# Fitting a helical minibinder to a bacterial sensor protein

The site posed a problem of mixed chemistry: a binder had to cover greasy methionine, phenylalanine and proline side chains while accommodating the polar groups around them. The target was a bacterial PAS/PAC sensor hybrid histidine kinase, or possibly just one domain of it. All structures and binding outcomes here were computed, and none was measured in an experiment.

Target sequence: MDKIQGHGERVLIVEGDQAVRQMALQMVRFLGYSVTAVASGEEAVSYLERNPTHLVMLDMHLNPGLNGCETYERVLAVRPGQPAIVVSACAEMGEVSRAMDLGVSHFVQKPFTIHELGSAIQAALAEGGQALNRW

Starting binder, 81 residues: LRELVRDLIEFVEALGGRASDEELERGMRRLEKIRAEERRELREMRAAGKSDEEVEASIRRYSSREMGALEHLFRKLMSAQ

Co-folded model of the target and the binder:
């Protein structure tokens, strides 16, 4: 739908599962964003050191290496106030709550629809300076 | 489950693909089967006293299987043109 359409904003997908990463990439590109996808938290931090990005879509479980919360902490050290949404299999996980406390604005549960993903991305981009405000 | 598959149909059709009733029914049954397996396994794991960490890992594995099943269905619908 036109209300969830992007306008070329840069989105970084951080997702270790190849099938999830590819589906998310296709969906976010279709929505009109400029998308880069990486498989690990370490790659995400390295990328953001050189590449400002409007939004990070972060999987909470990244194995092996940094977990989602550790990844976001390092992202914030490199890019203070970096807007982000989190993706997780379970909303009740303590790591999701911790990420929201760190300033992540929205959560998307797997498996997700293109509408759910697009709505979360758009809302997070609108709330960029208010990442602590959540619904 | 119906909303998840309906949304996938809309996405496929927006890309020029075609929804097949047979493939949709097959995809729905596969997803239902995955969810039934998950419910049974989680019940068994909790009865056996498995840690929260072990249960969470199982939830992630089933979530990945569901996303994989959706991706597989997407590819079949796009190739059915």
């Amino acid at each position: 739908m036109d209300k969830i359409q992007g306008h070329g904003e840069r989105v970084l997908i951080v997702e270790g599962d190849q099938a999830v990463r590819q589906m998310a990439l296709q969906m976010v590109r279709f929505l009109g964003y400029s998308v880069t996808a990486v498989a690990s938290g370490e790659e995400a931090v390295s990328y953001l050191e050189r590449n400002p990005t409007h939004l990070v879509m972060l999987d909470m479980h990244l194995n092996p290496g940094l977990n989602g919360c550790e990844t976001y902490e390092r992202v914030l050290a490199v890019r203070p106030g970096q807007p982000a949404i989190v993706v997780s299999a379970c909303a009740e996980m303590g790591e999701v709550s911790r990420a929201m406390d760190l300033g992540v604005s929205h959560f998307v549960q797997k498996p997700f629809t293109i509408h759910e993903l697009g709505s979360a991305i758009q809302a997070a981009l609108a709330e960029g300076g208010q990442a602590l405000n959540r619904w | 489950l119906r909303e998840l598959v309906r949304d996938l149909i809309e996405f496929v059709e927006a890309l020029g693909g075609r929804a097949s009733d047979e493939e949709l029914e097959r995809g729905m049954r596969r997803l239902e089967k995955i969810r039934a397996e998950e419910r049974r396994e989680l019940r068994e794991m909790r009865a056996a006293g498995k840690s929260d960490e072990e249960v969470e890992a199982s939830i992630r594995r089933y979530s990945s299987r569901e996303m994989g099943a959706l991706e597989h269905l997407f590819r079949k619908l796009m190739s059915a043109q």

The binder met the target with its first and third helices. Each trial mutated the best design so far and was compared with it.

## Trial 1: Leu4 and Leu70

The binder received isoleucine in place of Leu4, which rested on target Pro111, and glycine in place of Leu70, which grazed that proline. In the model, the pair appeared to weaken binding and was dropped. Ile4 still met Pro111, while Gly70 brushed target Met23. Glycine may have destabilized the third helix, though neither mutation was tested alone.

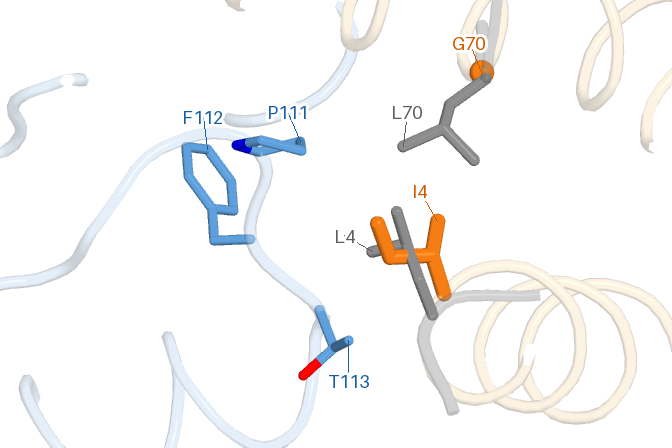
Isoleucine in place of Leu4 and glycine in place of Leu70, with target Pro111, Phe112 and Thr113; old side chains are gray, new ones orange and target residues blue. Here and below, any dashes link polar atoms that lie close in one sampled model; the text follows the consensus of the predictions, so the two can differ.

## Trial 2: Asp7 and Glu71

Serine went in place of Asp7, which touched target Thr113 and hydrogen-bonded to His115 and the backbone of Ile114. Aspartate went in place of Glu71, which lay against target Met23. Predicted affinity held, and neither mutation was kept. Ser7 retained only the Thr113 contact, and Asp71 touched target Ala19 as well as Met23. The hydrogen bonds were perhaps dispensable, unless Asp71 offset their loss.

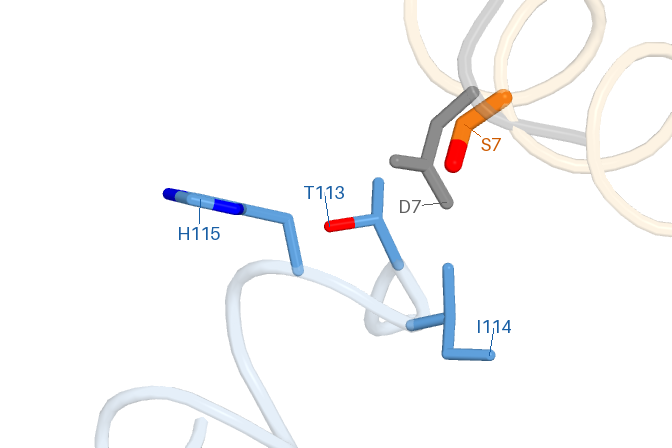
Serine in place of Asp7, with target Thr113, Ile114 and His115.

## Trial 3: Phe11 and Ala14

This trial put valine in place of Phe11, which spanned target Gln26, Met27, Phe30 and Ile114, and methionine in place of Ala14, which touched Phe30. The combination was predicted to be detrimental to binding and was discarded. Val11 lost Gln26 and Met27, while Met14 added target Met1. Valine may have been too short to fill this hydrophobic patch, although Met14 could share the blame.

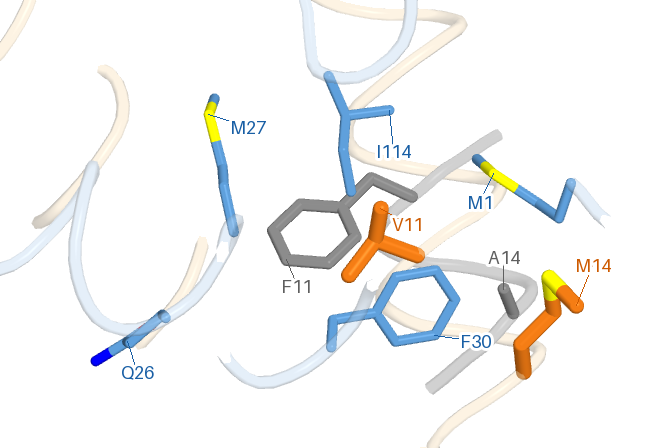
Valine in place of Phe11 and methionine in place of Ala14, with target Met1, Gln26, Met27, Phe30 and Ile114.

## Trial 4: Arg6 and Leu15

The mutations were leucine in place of Arg6, which had no stable target contact, and glutamine in place of Leu15, which leaned on target Phe30. In the model, they appeared to improve binding, and both were carried forward. Leu6 stayed off the target, Gln15 still met Phe30, and binder Glu10 reached target Met1. Glutamine may suit an edge beside target Gln26, but the contacts did not show which mutation helped.

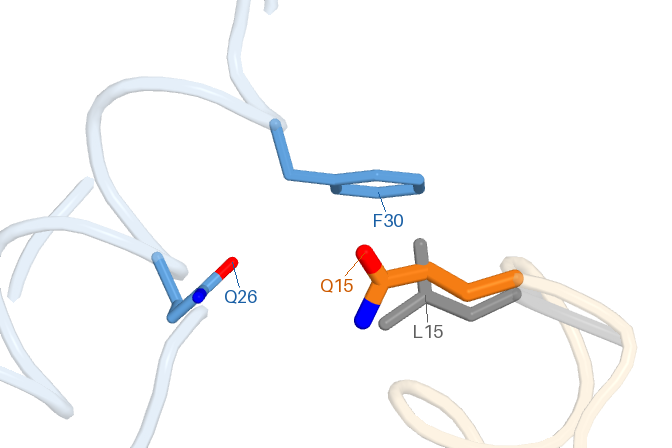
Glutamine in place of Leu15, with target Gln26 and Phe30.

## Trial 5: Glu71

The sole mutation was tyrosine in place of Glu71, the binder residue lying against target Met23. Predicted affinity rose, and the tyrosine was kept. Tyr71 covered target Ala19, Gln22 and Met23. A broad ring probably suited this largely nonpolar helix face better than the carboxylate of either glutamate or aspartate.

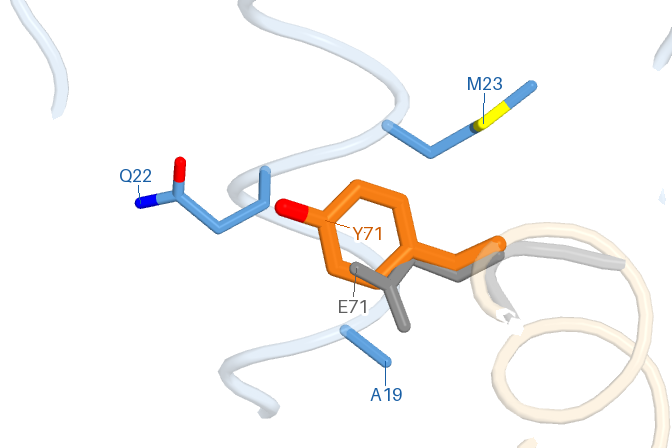
Tyrosine in place of Glu71, with target Ala19, Gln22 and Met23.

## Trial 6: Leu4 and Leu8

Phenylalanine went in place of Leu4, on target Pro111, and alanine in place of Leu8, which grazed target Met23. The pair was predicted to be highly detrimental to binding and was dropped. Phe4 added target Phe112 and Thr113, but Ala8 lost contact. Binder Ser64 also lost its hydrogen bond to target Asp17, and binder Phe74 left target Gln26. The ring may have shifted the binder, or alanine may have left a cavity.

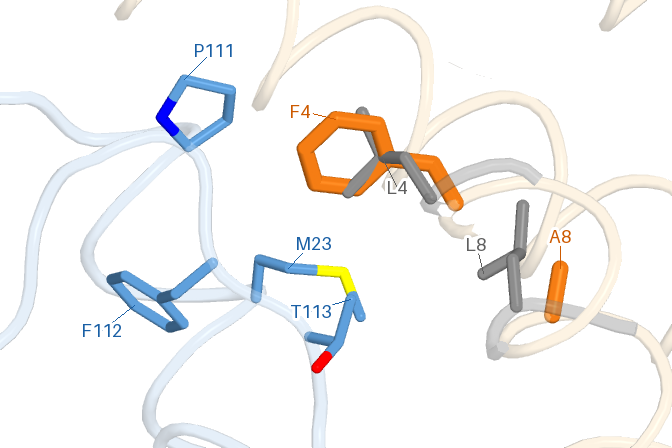
Phenylalanine in place of Leu4 and alanine in place of Leu8, with target Met23, Pro111, Phe112 and Thr113.

## Trial 7: Leu4 and Gln15

The binder received tyrosine in place of Leu4, on target Pro111, and methionine in place of Gln15, on target Phe30. Modelled binding appeared weaker, so neither was kept. Tyr4 spread over target Pro111, Phe112 and Thr113, and Met15 stayed on Phe30. Binder Ser64 again lost its bond to target Asp17, hinting that a ring at position 4 disturbed the fit. Giving up glutamine may also have mattered.

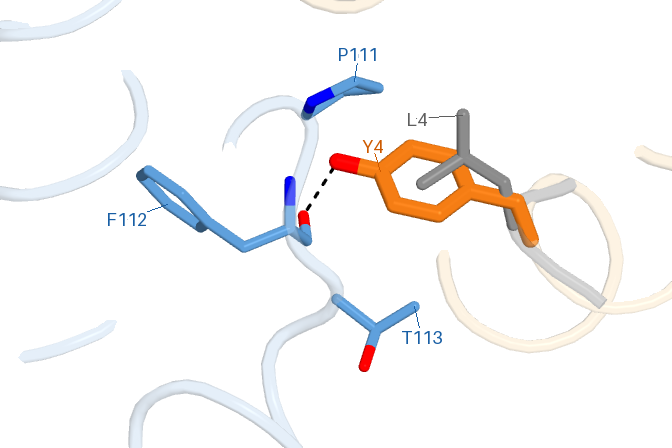
Tyrosine in place of Leu4, with target Pro111, Phe112 and Thr113.

## Trial 8: Phe11 and Glu66

This trial put isoleucine in place of Phe11, which covered target Gln26, Met27, Phe30 and Ile114, and lysine in place of Glu66, which lay on target Pro111. Predicted affinity rose, and both were carried forward.

Ile11 gave up Gln26 but, unlike valine, kept Met27, and Lys66 stayed on Pro111. Binder Leu4 gained target Phe112 and Thr113, while binder Asp7 settled against Ile114 and lost its bond to His115. Binder Glu10 and Gln15 eased away from target Met1 and Phe30, respectively. The smaller isoleucine may have let the first helix seat better, though the charge reversal at position 66 could also have contributed.

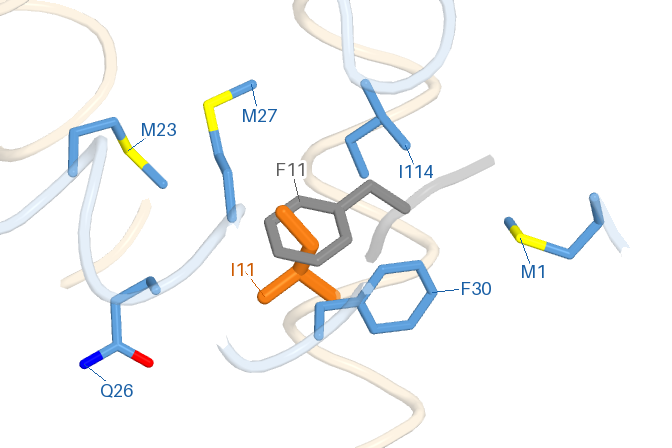
Isoleucine in place of Phe11, with target Met1, Met23, Gln26, Met27, Phe30 and Ile114.

## Trial 9: Arg60 and Ser64

Leucine went in place of Arg60, which rested on target His61 and Ala89, and tyrosine in place of Ser64, which now only brushed target Asp17 and Val20. The pair was predicted to be highly detrimental to binding and was discarded. Leu60 kept only His61, while Tyr64 pressed against Asp17, Val20 and His61. Trading polar side chains for leucine and a bulky ring may have crowded this corner or shielded Asp17 from water.

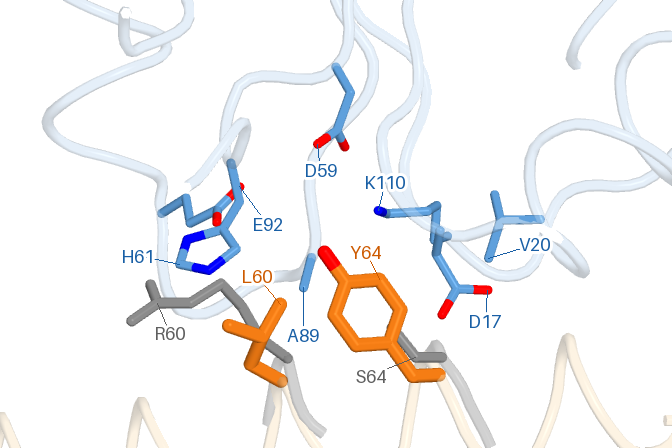
Tyrosine in place of Ser64 and leucine in place of Arg60, with target residues including Asp17, Val20, His61 and Ala89.

## Trial 10: Asp7 and Glu10

The mutations were arginine in place of Asp7, which touched target Ile114 and hydrogen-bonded to its backbone, and arginine in place of Glu10, which grazed target Met1 and Phe30. In the model, binding appeared far worse, and both were dropped. The binder could not be placed reliably, so its contacts were unknown. Since Ser7 had lost the backbone bond without evident cost, the arginines' bulk or positive charge seemed the likelier cause.

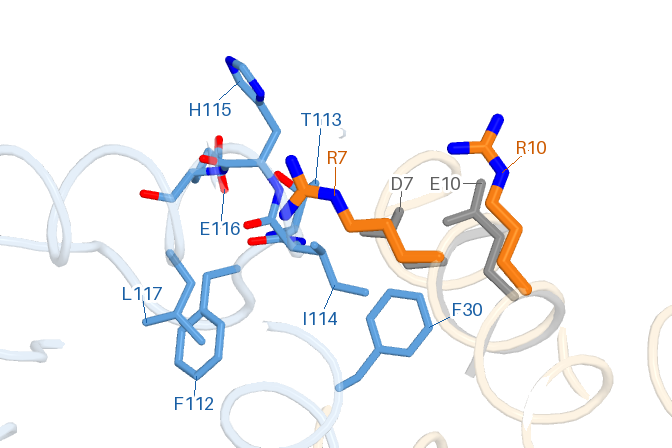
Arginine in place of Asp7 and of Glu10, laid onto the earlier design's pose, with target residues including Phe30, Thr113, Ile114 and His115.

## Trial 11: Lys66 and Tyr71

The binder received methionine in place of Lys66, on target Pro111, and leucine in place of Tyr71, on target Ala19, Gln22 and Met23. Predicted affinity fell sharply, and neither was kept. Both new residues touched the same partners as before, but binder Ser63 left target Ala89 and binder Leu70 left Met23. Binder Ser64 regained its bond to target Asp17, which evidently did not compensate. Losing the ring or the charge may have unsettled the third helix.

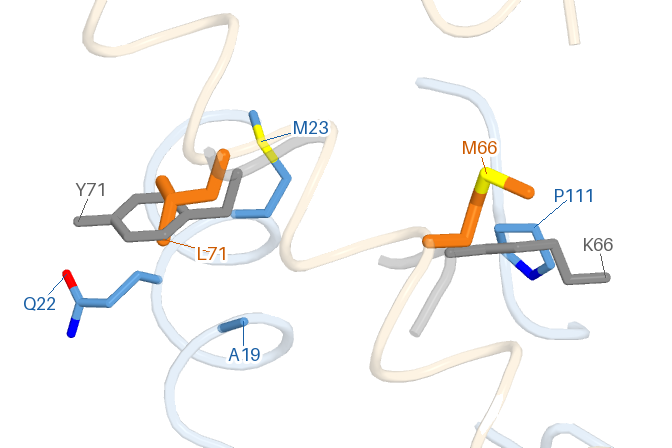
Leucine in place of Tyr71 and methionine in place of Lys66, with target Ala19, Gln22, Met23 and Pro111.

## Trial 12: Val55

Phenylalanine went in place of Val55, which made no lasting contact with the target. The mutation was predicted to be neutral for binding and was not adopted. Phe55 also stayed clear, probably too distant to matter. Binder Glu10 gained target Phe30 and binder Ser63 bonded to the backbone of target Lys110, without apparent benefit.

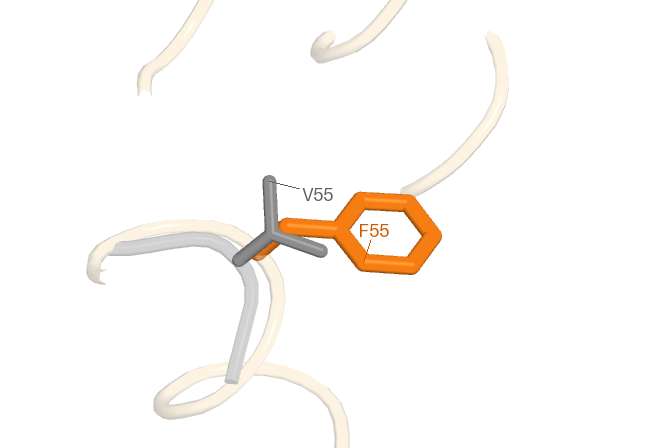
Phenylalanine in place of Val55, with no target residue near enough to draw.

## Trial 13: Ile11

This trial put leucine in place of Ile11, which sat against target Met27, Phe30 and Ile114. In the model, binding appeared weaker, so isoleucine stayed. Leu11 lost Met27, and binder Gln15 lost a hydrogen bond it had by then formed with target Gln26. Because the two side chains are isomers, shape was the likely cause. Leucine, like valine, missed the methionine that phenylalanine and isoleucine reached.

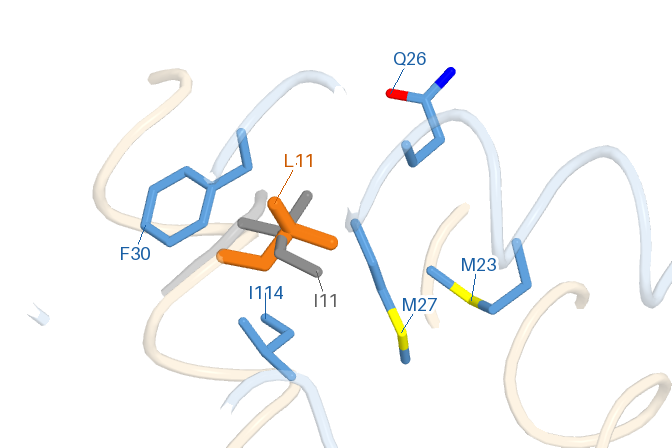
Leucine in place of Ile11, with target Met23, Gln26, Met27, Phe30 and Ile114.

## Trial 14: Asp52

The sole mutation was arginine in place of Asp52, which lay off the interface. Predicted affinity held, and the mutation was not kept. Arg52 found no stable partner on the target, which probably explained why reversing the charge mattered so little.

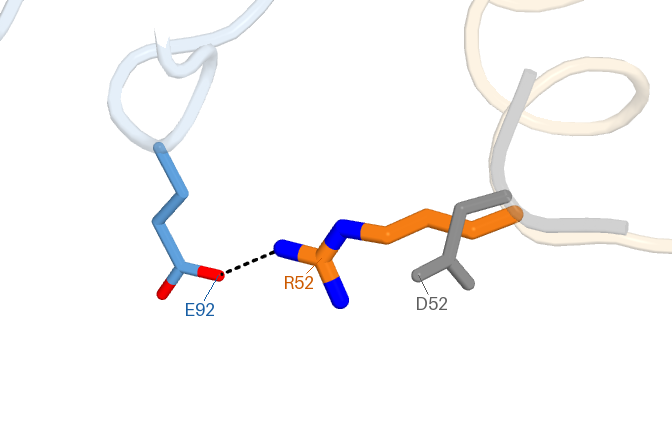
Arginine in place of Asp52, with target Glu92.

## Trial 15: Asp52 and His72

Arginine in place of Asp52 was now paired with glycine in place of His72; neither original residue had a lasting target contact. The pair was predicted to be neutral for binding and was set aside. Arg52 grazed target Glu92, apparently too lightly for the opposite charges to help, and Gly72 remained off the interface.

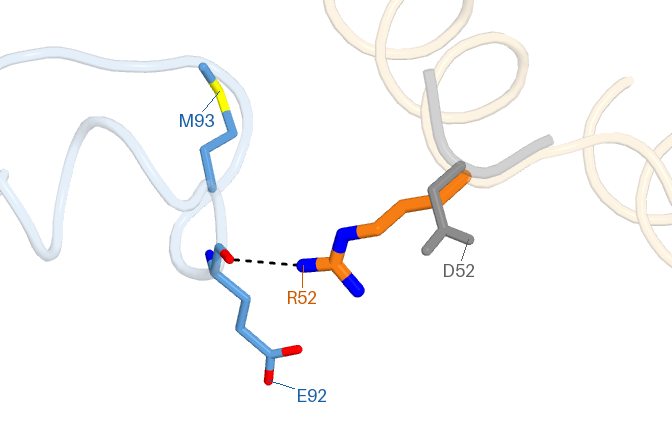
Arginine in place of Asp52, with target Glu92 and Met93.

## Trial 16: Glu10 and Lys50

The binder received leucine in place of Glu10, which brushed target Met1 and Phe30, and arginine in place of Lys50, a loop residue clear of the target. Modelled binding appeared no better or worse, and neither was kept. Leu10 lay against Phe30, while Arg50 found no partner. Extra hydrophobic cover at this edge seemed to add little.

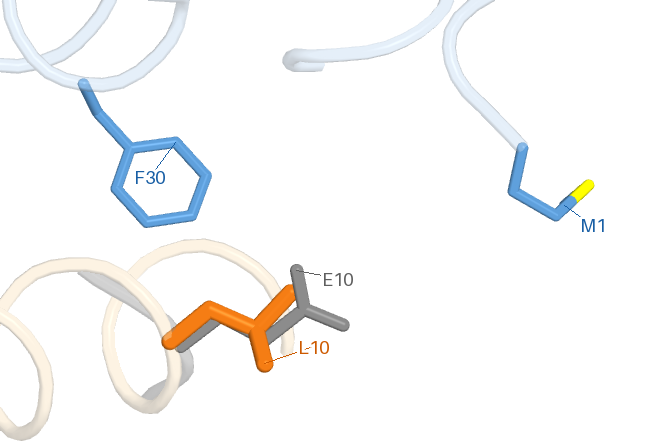
Leucine in place of Glu10, with target Met1 and Phe30.

## Trial 17: Glu3 and Ile59

Arginine went in place of Glu3, which grazed target Thr113, and valine in place of Ile59, which rested on target Ala89 and Cys90. Predicted affinity held, and the best design so far stood. Arg3 lay against Thr113, and binder Ser63 bonded to the backbone of target Lys110. Val59 kept both partners, suggesting that a smaller hydrophobic side chain sufficed there.

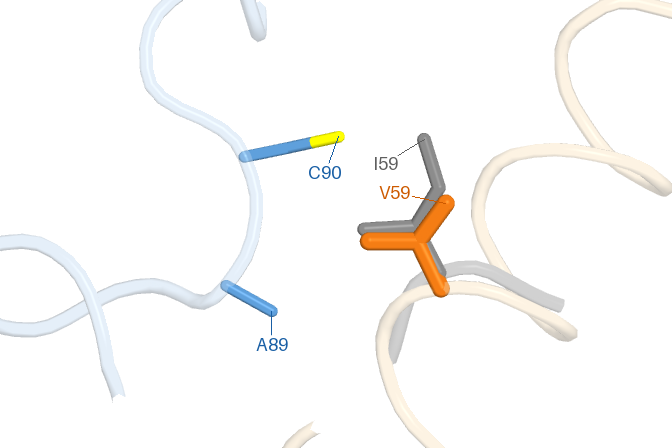
Valine in place of Ile59, with target Ala89 and Cys90.

## The resulting design

The best design overall came from trial 8 and carried Leu6, Ile11, Gln15, Lys66 and Tyr71. It was predicted to bind far better than the starting binder, with a confidently modelled interface.

Final binder: LRELVLDLIEIVEAQGGRASDEELERGMRRLEKIRAEERRELREMRAAGKSDEEVEASIRRYSSRKMGALYHLFRKLMSAQ

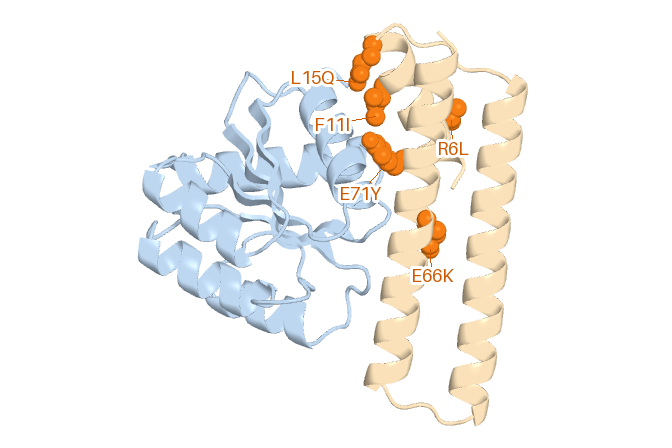
The final complex, with the target pale blue, the binder pale orange and the side chains that differ from the start as orange spheres.

## What the predictions favored

The clearest preferences, each isolated by a single mutation, were for isoleucine over leucine at binder position 11, against target Met27, Phe30 and Ile114, and for tyrosine over glutamate at position 71, across target Ala19, Gln22 and Met23. Binder Gln15, hydrogen-bonded to target Gln26, and Lys66, on target Pro111, were favored only as members of pairs, as was the noncontacting Leu6.

Hydrophobic side chains carried much of the remaining interface. Binder Leu4 covered target Pro111 through Thr113, and binder Leu8, Met67 and Leu70 surrounded target Met23, with Met67 also reaching Val20, Pro111 and Phe112. Binder Ala14 met target Phe30, and binder Phe74 met target Gln26. Position 59 accepted isoleucine or valine against target Ala89 and Cys90. The favored designs kept polar residues at the margins: binder Asp7 by the backbone of target Ile114, and binder Arg60, Ser63 and Ser64 near target Ala89, His61 and Asp17.

The predictions argued against aromatic rings at binder position 4, trimming Leu8 or Leu70, arginines at 7 and 10 together, leucine at 60 with tyrosine at 64, and methionine at 66 with leucine at 71, though all these warnings came from paired mutations. Changes at 50, 52, 55 and 72 offered little. Overall, the predictions favored side chains shaped to fit the hydrophobic surface, and simply adding contacts was no guarantee of improvement.